# Side-chain variation in a minibinder against a GmrSD C-terminal domain-containing protein

An exposed β-strand beside a hydrophobic patch poses a mixed chemical problem: a binder must satisfy backbone hydrogen-bonding groups while covering nonpolar side chains interspersed with polar and charged ones. The site examined here was of this kind and belonged to a GmrSD restriction endonucleases C-terminal domain-containing protein from Nitrosomonadales.

Target sequence: MASIPEKIFTQASEVDIDHIVPLAHAHRHGADSWTKKQRRAFANDFDNLVVVSDKTNHAKSDKALHEWLPPRKAYWCEYGKRWKHIKHKYQLISTQQEQAALNSLAKTCR

Starting 78-residue minibinder: GRVSRPVVLPSGHRVTAEVDADRETAIVEVASDASPEAKELIRLAEAYLFQRVRGAGRPLSSEEQLQILIDLLKELFQ

Modelled complex:
Amino acid sequence: MASIPEKIFTQASEVDIDHIVPLAHAHRHGADSWTKKQRRAFANDFDNLVVVSDKTNHAKSDKALHEWLPPRKAYWCEYGKRWKHIKHKYQLISTQQEQAALNSLAKTCR
Amino acid sequence: GRVSRPVVLPSGHRVTAEVDADRETAIVEVASDASPEAKELIRLAEAYLFQRVRGAGRPLSSEEQLQILIDLLKELFQ
Repeated sequence: MASIPEKIFTQASEVDIDHIVPLAHAHRHGADSWTKKQRRAFANDFDNLVVVSDKTNHAKSDKALHEWLPPRKAYWCEYGKRWKHIKHKYQLISTQQEQAALNSLAKTCR
Repeated sequence: GRVSRPVVLPSGHRVTAEVDADRETAIVEVASDASPEAKELIRLAEAYLFQRVRGAGRPLSSEEQLQILIDLLKELFQ
């Protein structure tokens, strides 16, 4: 039997798009020297974009992973991996506090 | 009103995209056995549509929004 279709539904008022590594964080950690083209590439990189609720987006703001974590603990492993990937891809500076938090999140990947 | 169009994406996925500008909703219909990754890209396209709509500086018709959604889906599913 052919696959049954699934409807992927979005109501505009219930969702937002957020950056895993926030733009303001990047600016403070190496992106202040980027060209406009580099900033646009970072801002539009699907690797760094995630669909979030409006409430989650406000709580996260521009915070790093030692300052805020997603509420769903099952996501922590993936969140740390995506944060590390973006910081490496764009050669952004990681602080000692970020490294410690990344190490802690890595322990949740099992 | 509500408008919809069937689309074959560059990846080969067959979807039906639907927008209702008055309700501010989007639906993309895809095979239920599509990968979790494909479904996540669809959710991203729908959310990005509404970011584009909010930034447009004028109201967009359902037809205009549907074309934006289709273009986003085609970009994501290259």

All structures, and every gain, loss or absence of change described below, were computed rather than measured.

In the starting model, the binder's third strand paired with the target backbone between Ile4 and Ala12. Its first helix lay across target Ile8, Thr10, Ile17, Phe46, Leu49 and Val51, and its second helix reached target Phe46. Each round introduced one or two binder mutations into the running best, initially the starting design, and was judged against it.

## Round 1: p.Glu46Leu

The mutation p.Glu46Leu was predicted to impair binding. Binder Glu46, in the first helix, had rested against target Ile8 and Thr10 and hydrogen-bonded to the backbone and side chain of Thr10. A leucine side chain cannot form such bonds, which may explain the loss, although the variant could not be placed reliably enough to assign contacts. It was not retained.

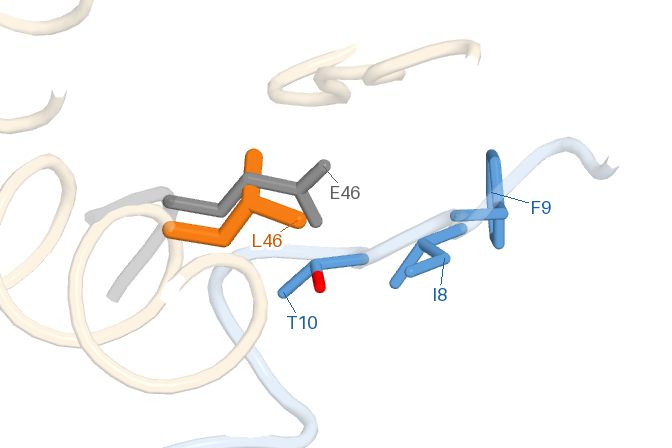
Binder p.Glu46Leu, with the old side chain in gray, the new one in orange, and target Ile8, Phe9 and Thr10 in blue. In every panel, a dashed line is a polar contact in that particular model; some don't hold up in repeat predictions, and the text doesn't count them.

## Round 2: p.Tyr48Phe

With p.Tyr48Phe, predicted affinity was essentially unchanged. In the binder's first helix, Tyr48 had touched target Ile17 and hydrogen-bonded to target Asn44. Phenylalanine, lacking the hydroxyl, gave up that bond but contacted target Ile17, Phe46 and Leu49, so wider nonpolar contact may have offset the polar loss. The starting design remained the running best.

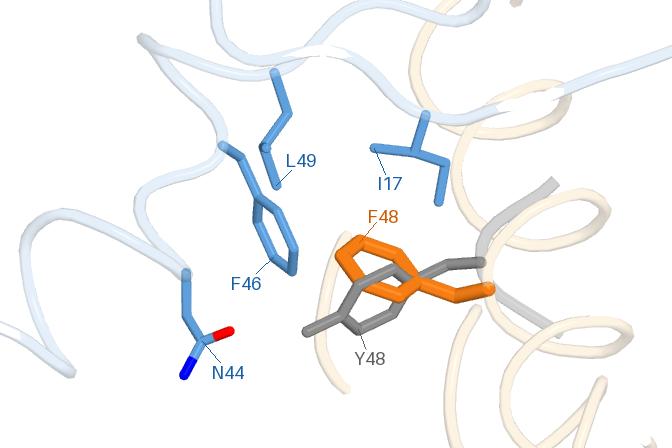
Binder p.Tyr48Phe beside target Ile17, Asn44, Phe46 and Leu49.

## Round 3: p.Glu46Gln

The mutation p.Glu46Gln was computed to be neutral and was not carried forward. Glutamine kept the hydrogen bond to the target Thr10 side chain and bonded to the backbone of target Ile8 in place of that of Thr10. A similarly shaped amide thus appeared to serve as well as the carboxylate, suggesting that negative charge was dispensable.

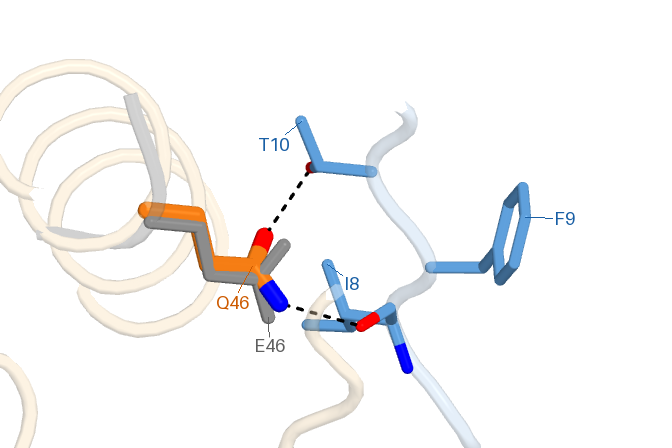
Binder p.Glu46Gln with target Ile8, Phe9 and Thr10.

## Round 4: p.Ile27Thr + p.Tyr48Met

The variant p.Ile27Thr + p.Tyr48Met was predicted to bind better and became the running best. On the binder's third strand, Ile27 had contacted target Lys7 and Phe9, whereas the smaller threonine touched only Lys7. Binder Met48 kept contact with target Ile17, lost the hydrogen bond to Asn44 and reached target Phe46, which binder Leu44 ceased to touch. Flexible methionine may have suited this hydrophobic patch, but neither mutation was tested alone, so neither could be credited.

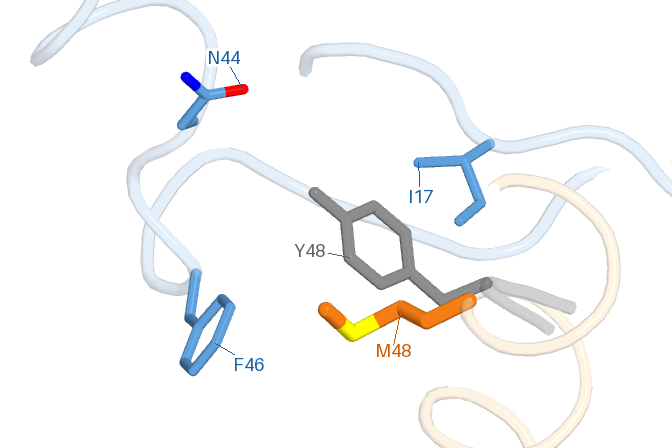
Binder p.Tyr48Met beside target Ile17, Asn44 and Phe46.

## Round 5: p.Leu76Met

Predicted affinity rose with p.Leu76Met, which was added to the running best. Both side chains reached target Phe46 from the binder's second helix. With methionine present, however, binder Leu44 gained contacts with target Ile17, Phe46 and Leu49. The longer, unbranched side chain may have let neighboring nonpolar groups settle more closely against the target.

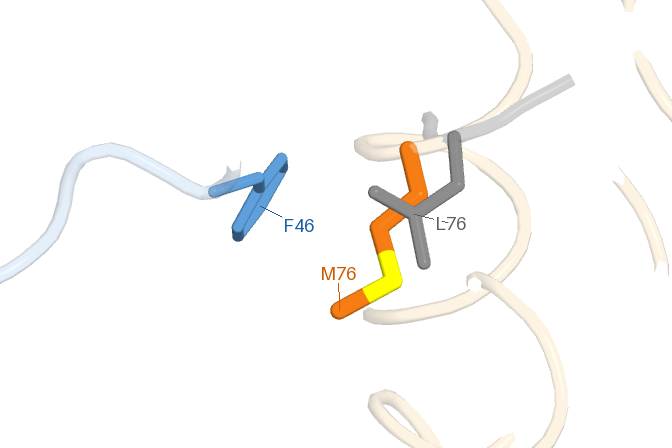
Binder p.Leu76Met next to target Phe46.

## Round 6: p.Glu40Arg

The mutation p.Glu40Arg was computed to be favorable and was kept. Glu40, in the binder's first helix, had formed a salt bridge with target Arg82. Arginine instead hydrogen-bonded to the backbone of target Phe46 and Leu49 and lay against Arg82. Its guanidinium group is a good donor to backbone carbonyls, and these bonds apparently outweighed both the lost salt bridge and the proximity of like charges.

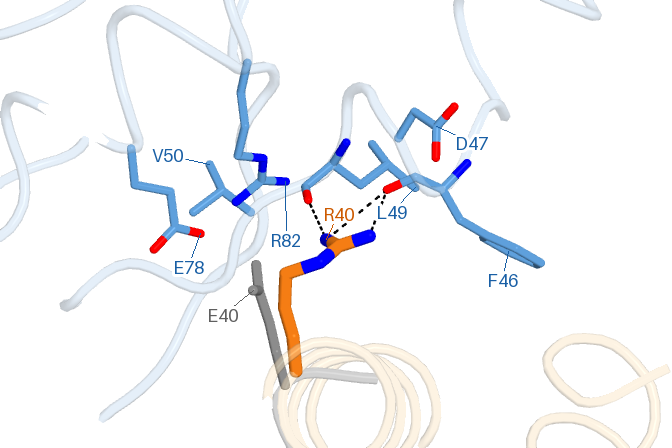
Binder p.Glu40Arg among target Phe46, Asp47, Leu49, Val50, Glu78 and Arg82.

## Round 7: p.Glu46Tyr

The p.Glu46Tyr variant was predicted to bind far more weakly and was set aside. Tyrosine still touched target Ile8 and Thr10, but exchanged the hydrogen bonds to Thr10 for a bond to the Ile8 backbone. Contacts also shifted elsewhere: binder Lys39 lost its packing against target Glu6, and binder Gln51 left target Ile17. The bulky ring may have displaced the helix, at a cost that a new salt bridge between binder Glu37 and target Arg82 did not repay.

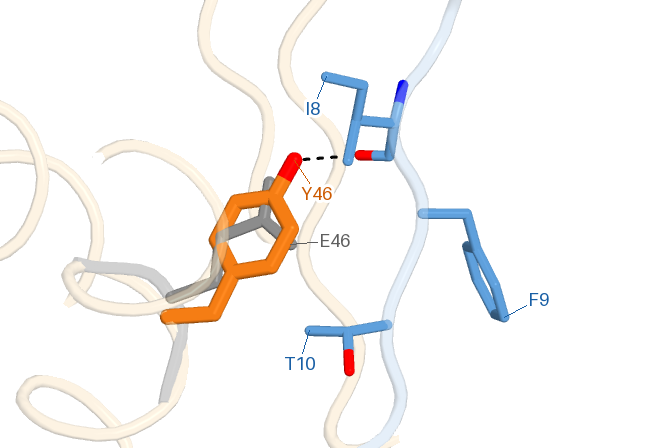
Binder p.Glu46Tyr with target Ile8, Phe9 and Thr10.

## Round 8: p.Arg23Glu + p.Lys74Arg

Together, p.Arg23Glu + p.Lys74Arg left predicted affinity about the same. Binder loop residue 23 only grazed target Gln11 with either charge, and residue 74, in the second helix, made no persistent target contact as lysine or arginine. Their peripheral locations probably accounted for the result, and neither mutation was kept.

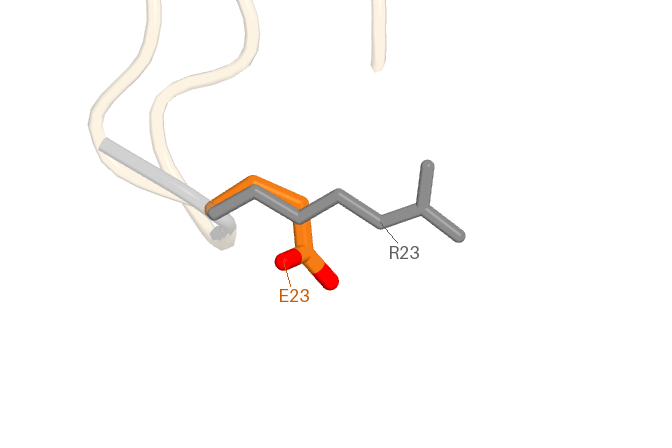
Binder p.Arg23Glu, with no target residue near enough to be drawn.

## Round 9: p.Glu46Leu + p.Met76Thr

The combination p.Glu46Leu + p.Met76Thr was computed to be unfavorable and was discarded. Binder Leu46 lay against target Ile8 and Thr10 without the glutamate's hydrogen bonds, while the shorter Thr76 still touched target Phe46. Leucine alone had been predicted to impair binding in round 1 and plausibly contributed again, but the effect of threonine could not be separated.

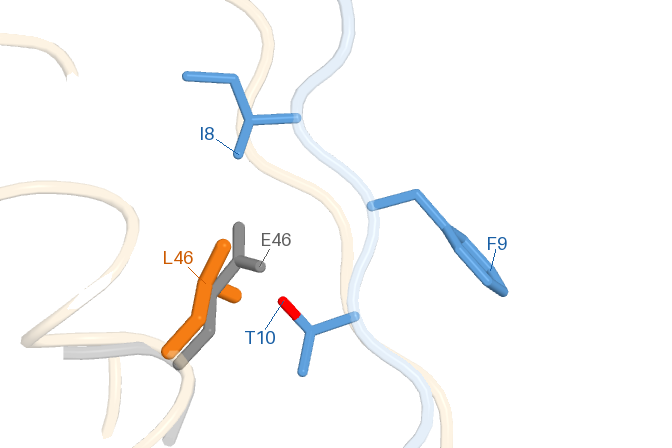
Binder p.Glu46Leu beside target Ile8, Phe9 and Thr10.

## Round 10: p.Glu24Gln

No appreciable change in binding was predicted for p.Glu24Gln, and the running best stood. This residue of the binder's third strand paired with target Ala12 through a main-chain hydrogen bond both before and after mutation. Such a bond does not involve the side chain, consistent with tolerance of the lost charge.

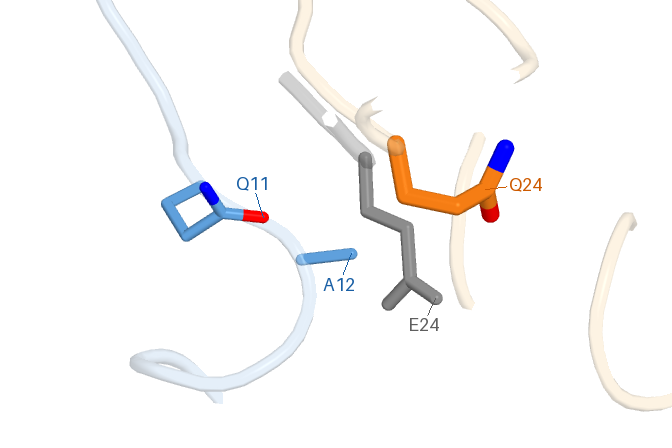
Binder p.Glu24Gln alongside target Gln11 and Ala12.

## Round 11: p.Arg40Asp

Predicted affinity fell with p.Arg40Asp. Binder Arg40 had bonded to the backbone of target Phe46 and Leu49 and leaned on target Arg82, whereas aspartate made no lasting contact. It could not donate those hydrogen bonds and was presumably too short to recover the salt bridge formed by glutamate. Arginine was retained.

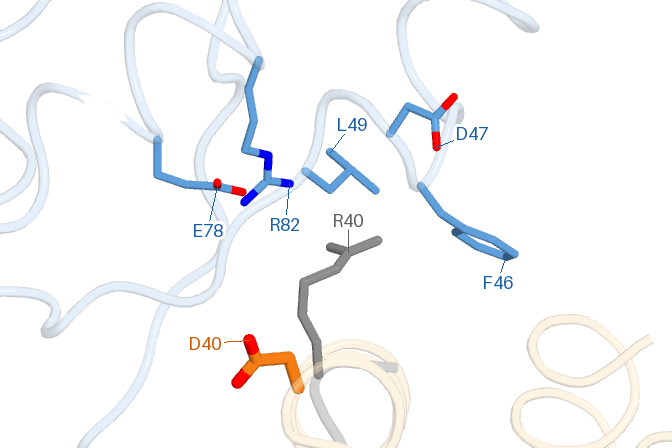
Binder p.Arg40Asp with target Phe46, Asp47, Leu49, Glu78 and Arg82.

## Round 12: p.Met76Leu

The reversion p.Met76Leu was predicted to bind worse, so methionine stayed. Leucine still contacted target Phe46, but binder Gln51 lost its contact with target Ile17, while binder Arg23 gained a backbone hydrogen bond to target Gln11. The result agreed with round 5 and suggested that side-chain shape at this position influenced how the adjacent helix was seated.

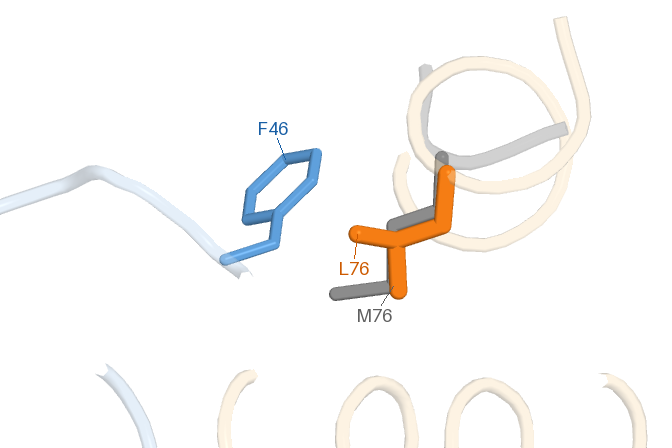
Binder p.Met76Leu next to target Phe46.

## Round 13: p.Arg43Lys

The computed effect of p.Arg43Lys was neutral. Arg43, in the binder's first helix, had contacted target Ile8. Lysine kept that contact, added target Val51, and hydrogen-bonded to target Thr10 and the Phe9 backbone. The contacts did not explain why these additions brought no predicted gain, and the mutation was not adopted.

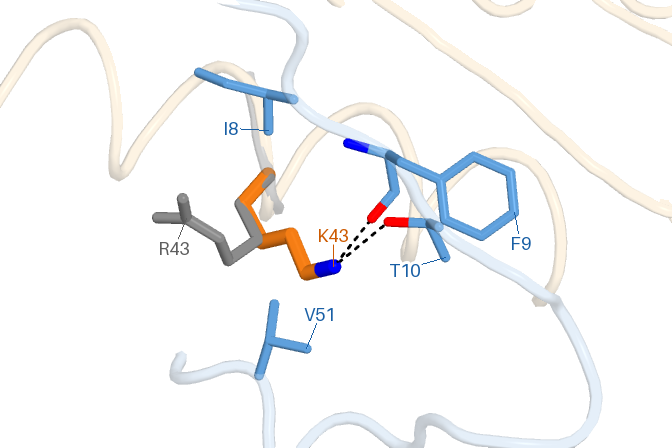
Binder p.Arg43Lys among target Ile8, Phe9, Thr10 and Val51.

## Round 14: p.Thr25Leu + p.Arg43Leu

The pair p.Thr25Leu + p.Arg43Leu was predicted to impair binding and was dropped. On the binder's third strand, Thr25 had touched target Phe9 and Gln11, whereas leucine touched only Gln11. Binder Leu43 kept contact with target Ile8 and added Val51. The cost may have come from losing a strand-favoring threonine or from placing leucine near polar target groups, but the two effects were not isolated.

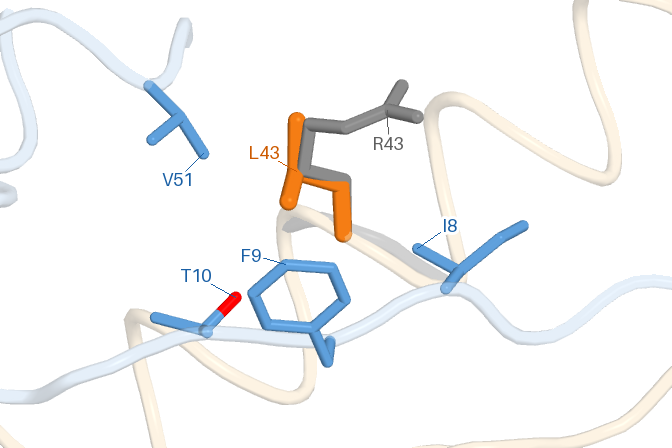
Binder p.Arg43Leu among target Ile8, Phe9, Thr10 and Val51.

## Round 15: p.Ala26Ile

With p.Ala26Ile, the design was predicted to bind more weakly, and alanine was kept. This third-strand position preserved its main-chain pairing with target Thr10, and binder Phe50 gained a contact with target Gln11. The contacts therefore did not account for the decline, although crowding by the larger side chain was one possibility.

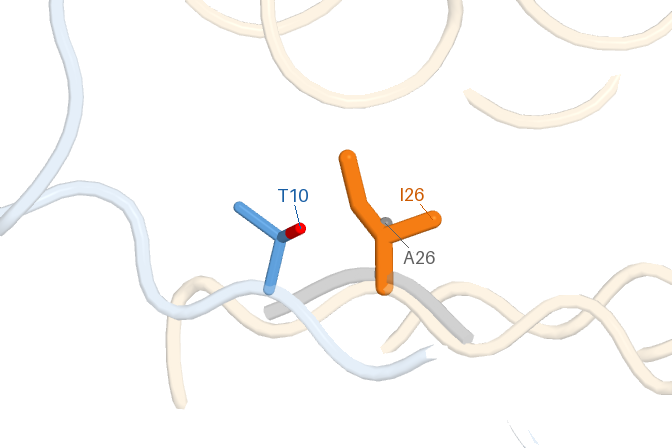
Binder p.Ala26Ile alongside target Thr10.

## Round 16: p.Glu46Lys

Predicted affinity fell sharply with p.Glu46Lys, which was rejected. Lysine still contacted target Ile8 and Thr10 and bonded to the Thr10 side chain, but its backbone partner shifted from Thr10 to Ile8. Glutamine had made the same shift without penalty, so lysine's positive charge or greater length was a likelier cause. As in round 7, binder Lys39 lost its packing against target Glu6.

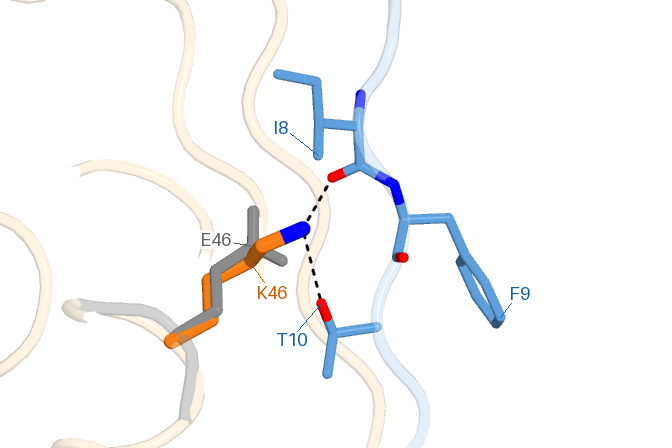
Binder p.Glu46Lys with target Ile8, Phe9 and Thr10.

## Round 17: p.Ala47Leu + p.Met48Ile

The combination p.Ala47Leu + p.Met48Ile was computed to be strongly unfavorable and was not kept. In the running best, binder Ala47 had sat against target Ile17 and Val51, and binder Met48 against target Ile17 and Phe46. No dependable bound arrangement emerged for the variant. Added bulk at position 47 or branching at position 48 might have held the helix off the target, but neither could be singled out.

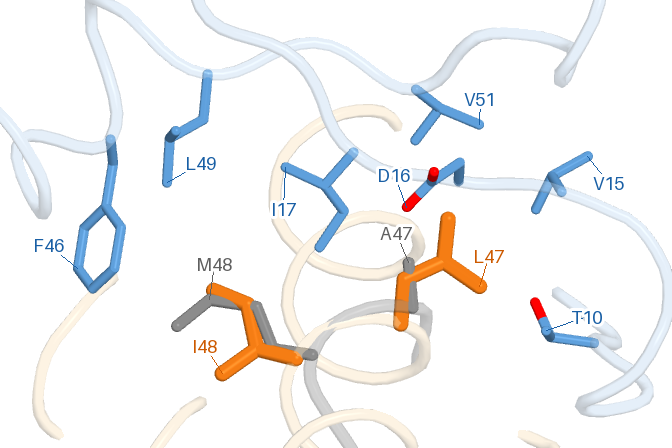
Binder p.Ala47Leu + p.Met48Ile with target Thr10, Val15, Asp16, Ile17, Phe46, Leu49 and Val51.

## Round 18: p.Val53Ala

The p.Val53Ala variant was predicted to bind about as well as the running best, which it did not replace. Neither side chain at this first-helix position engaged the target consistently, so trimming it apparently removed nothing that the interface used.

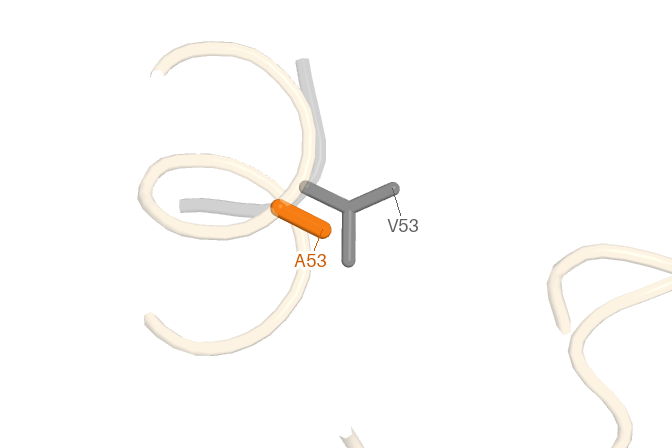
Binder p.Val53Ala, with no target residue close enough to be shown.

## Round 19: p.Glu46Ala + p.Gln51Arg

Predicted affinity held roughly steady with p.Glu46Ala + p.Gln51Arg, and the pair was not adopted. Binder Ala46 touched target Thr10 but lost the hydrogen bonds and the contact with target Ile8. Further along the helix, Arg51 contacted target Ile17 as glutamine had. Either arginine compensated for a loss, or a small residue at position 46 was tolerated, perhaps by leaving Thr10 accessible to water.

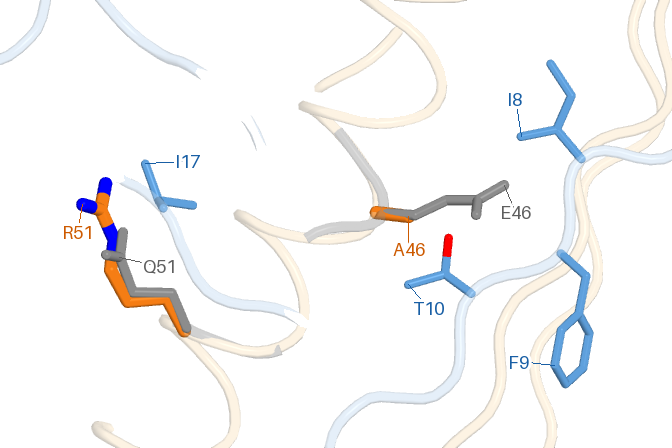
Binder p.Glu46Ala + p.Gln51Arg with target Ile8, Phe9, Thr10 and Ile17.

## Overall best design and preferences of the site

The best design was that of round 6, carrying p.Ile27Thr + p.Glu40Arg + p.Tyr48Met + p.Leu76Met. It was predicted to bind far more tightly than the starting design, and its interface was modelled with confidence.

Final sequence: GRVSRPVVLPSGHRVTAEVDADRETATVEVASDASPEAKRLIRLAEAMLFQRVRGAGRPLSSEEQLQILIDLLKEMFQ

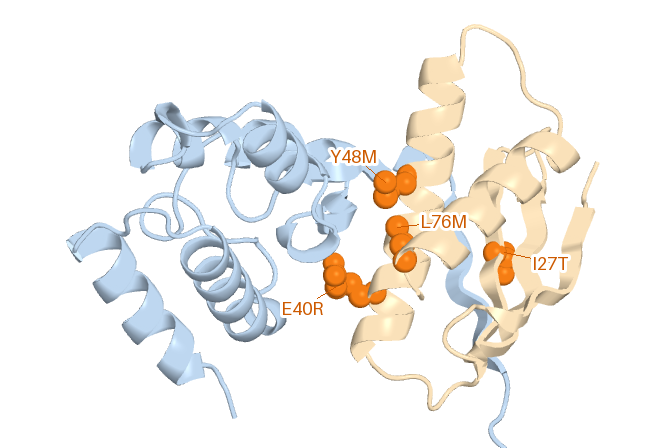
The whole final complex, with the target in pale blue, the binder in pale orange and the side chains that differ from the start as orange spheres.

The modelled interface rested on main-chain pairing of binder residues 24, 26, 28, 30 and 32 with target Ala12, Thr10, Ile8, Glu6 and Ile4, respectively. Beside this strand, binder Leu44, Ala47, Met48 and Met76 covered the hydrophobic patch formed by target Ile17, Phe46, Leu49 and Val51.

In the binder, the predictions favored methionine over leucine at position 76 and, at position 40, an arginine able to reach the target backbone over an acidic residue. Thr27 and Met48 were supported only as a pair. Position 46 suited glutamate or glutamine hydrogen-bonded to target Thr10, and alanine was tolerated in the company of Arg51. The mutations tried at positions 23, 24, 53 and 74 made little difference, as did lysine at 43. The predictions argued against leucine and especially tyrosine or lysine at position 46, isoleucine at 26, paired leucines at 25 and 43, and Leu47 combined with Ile48.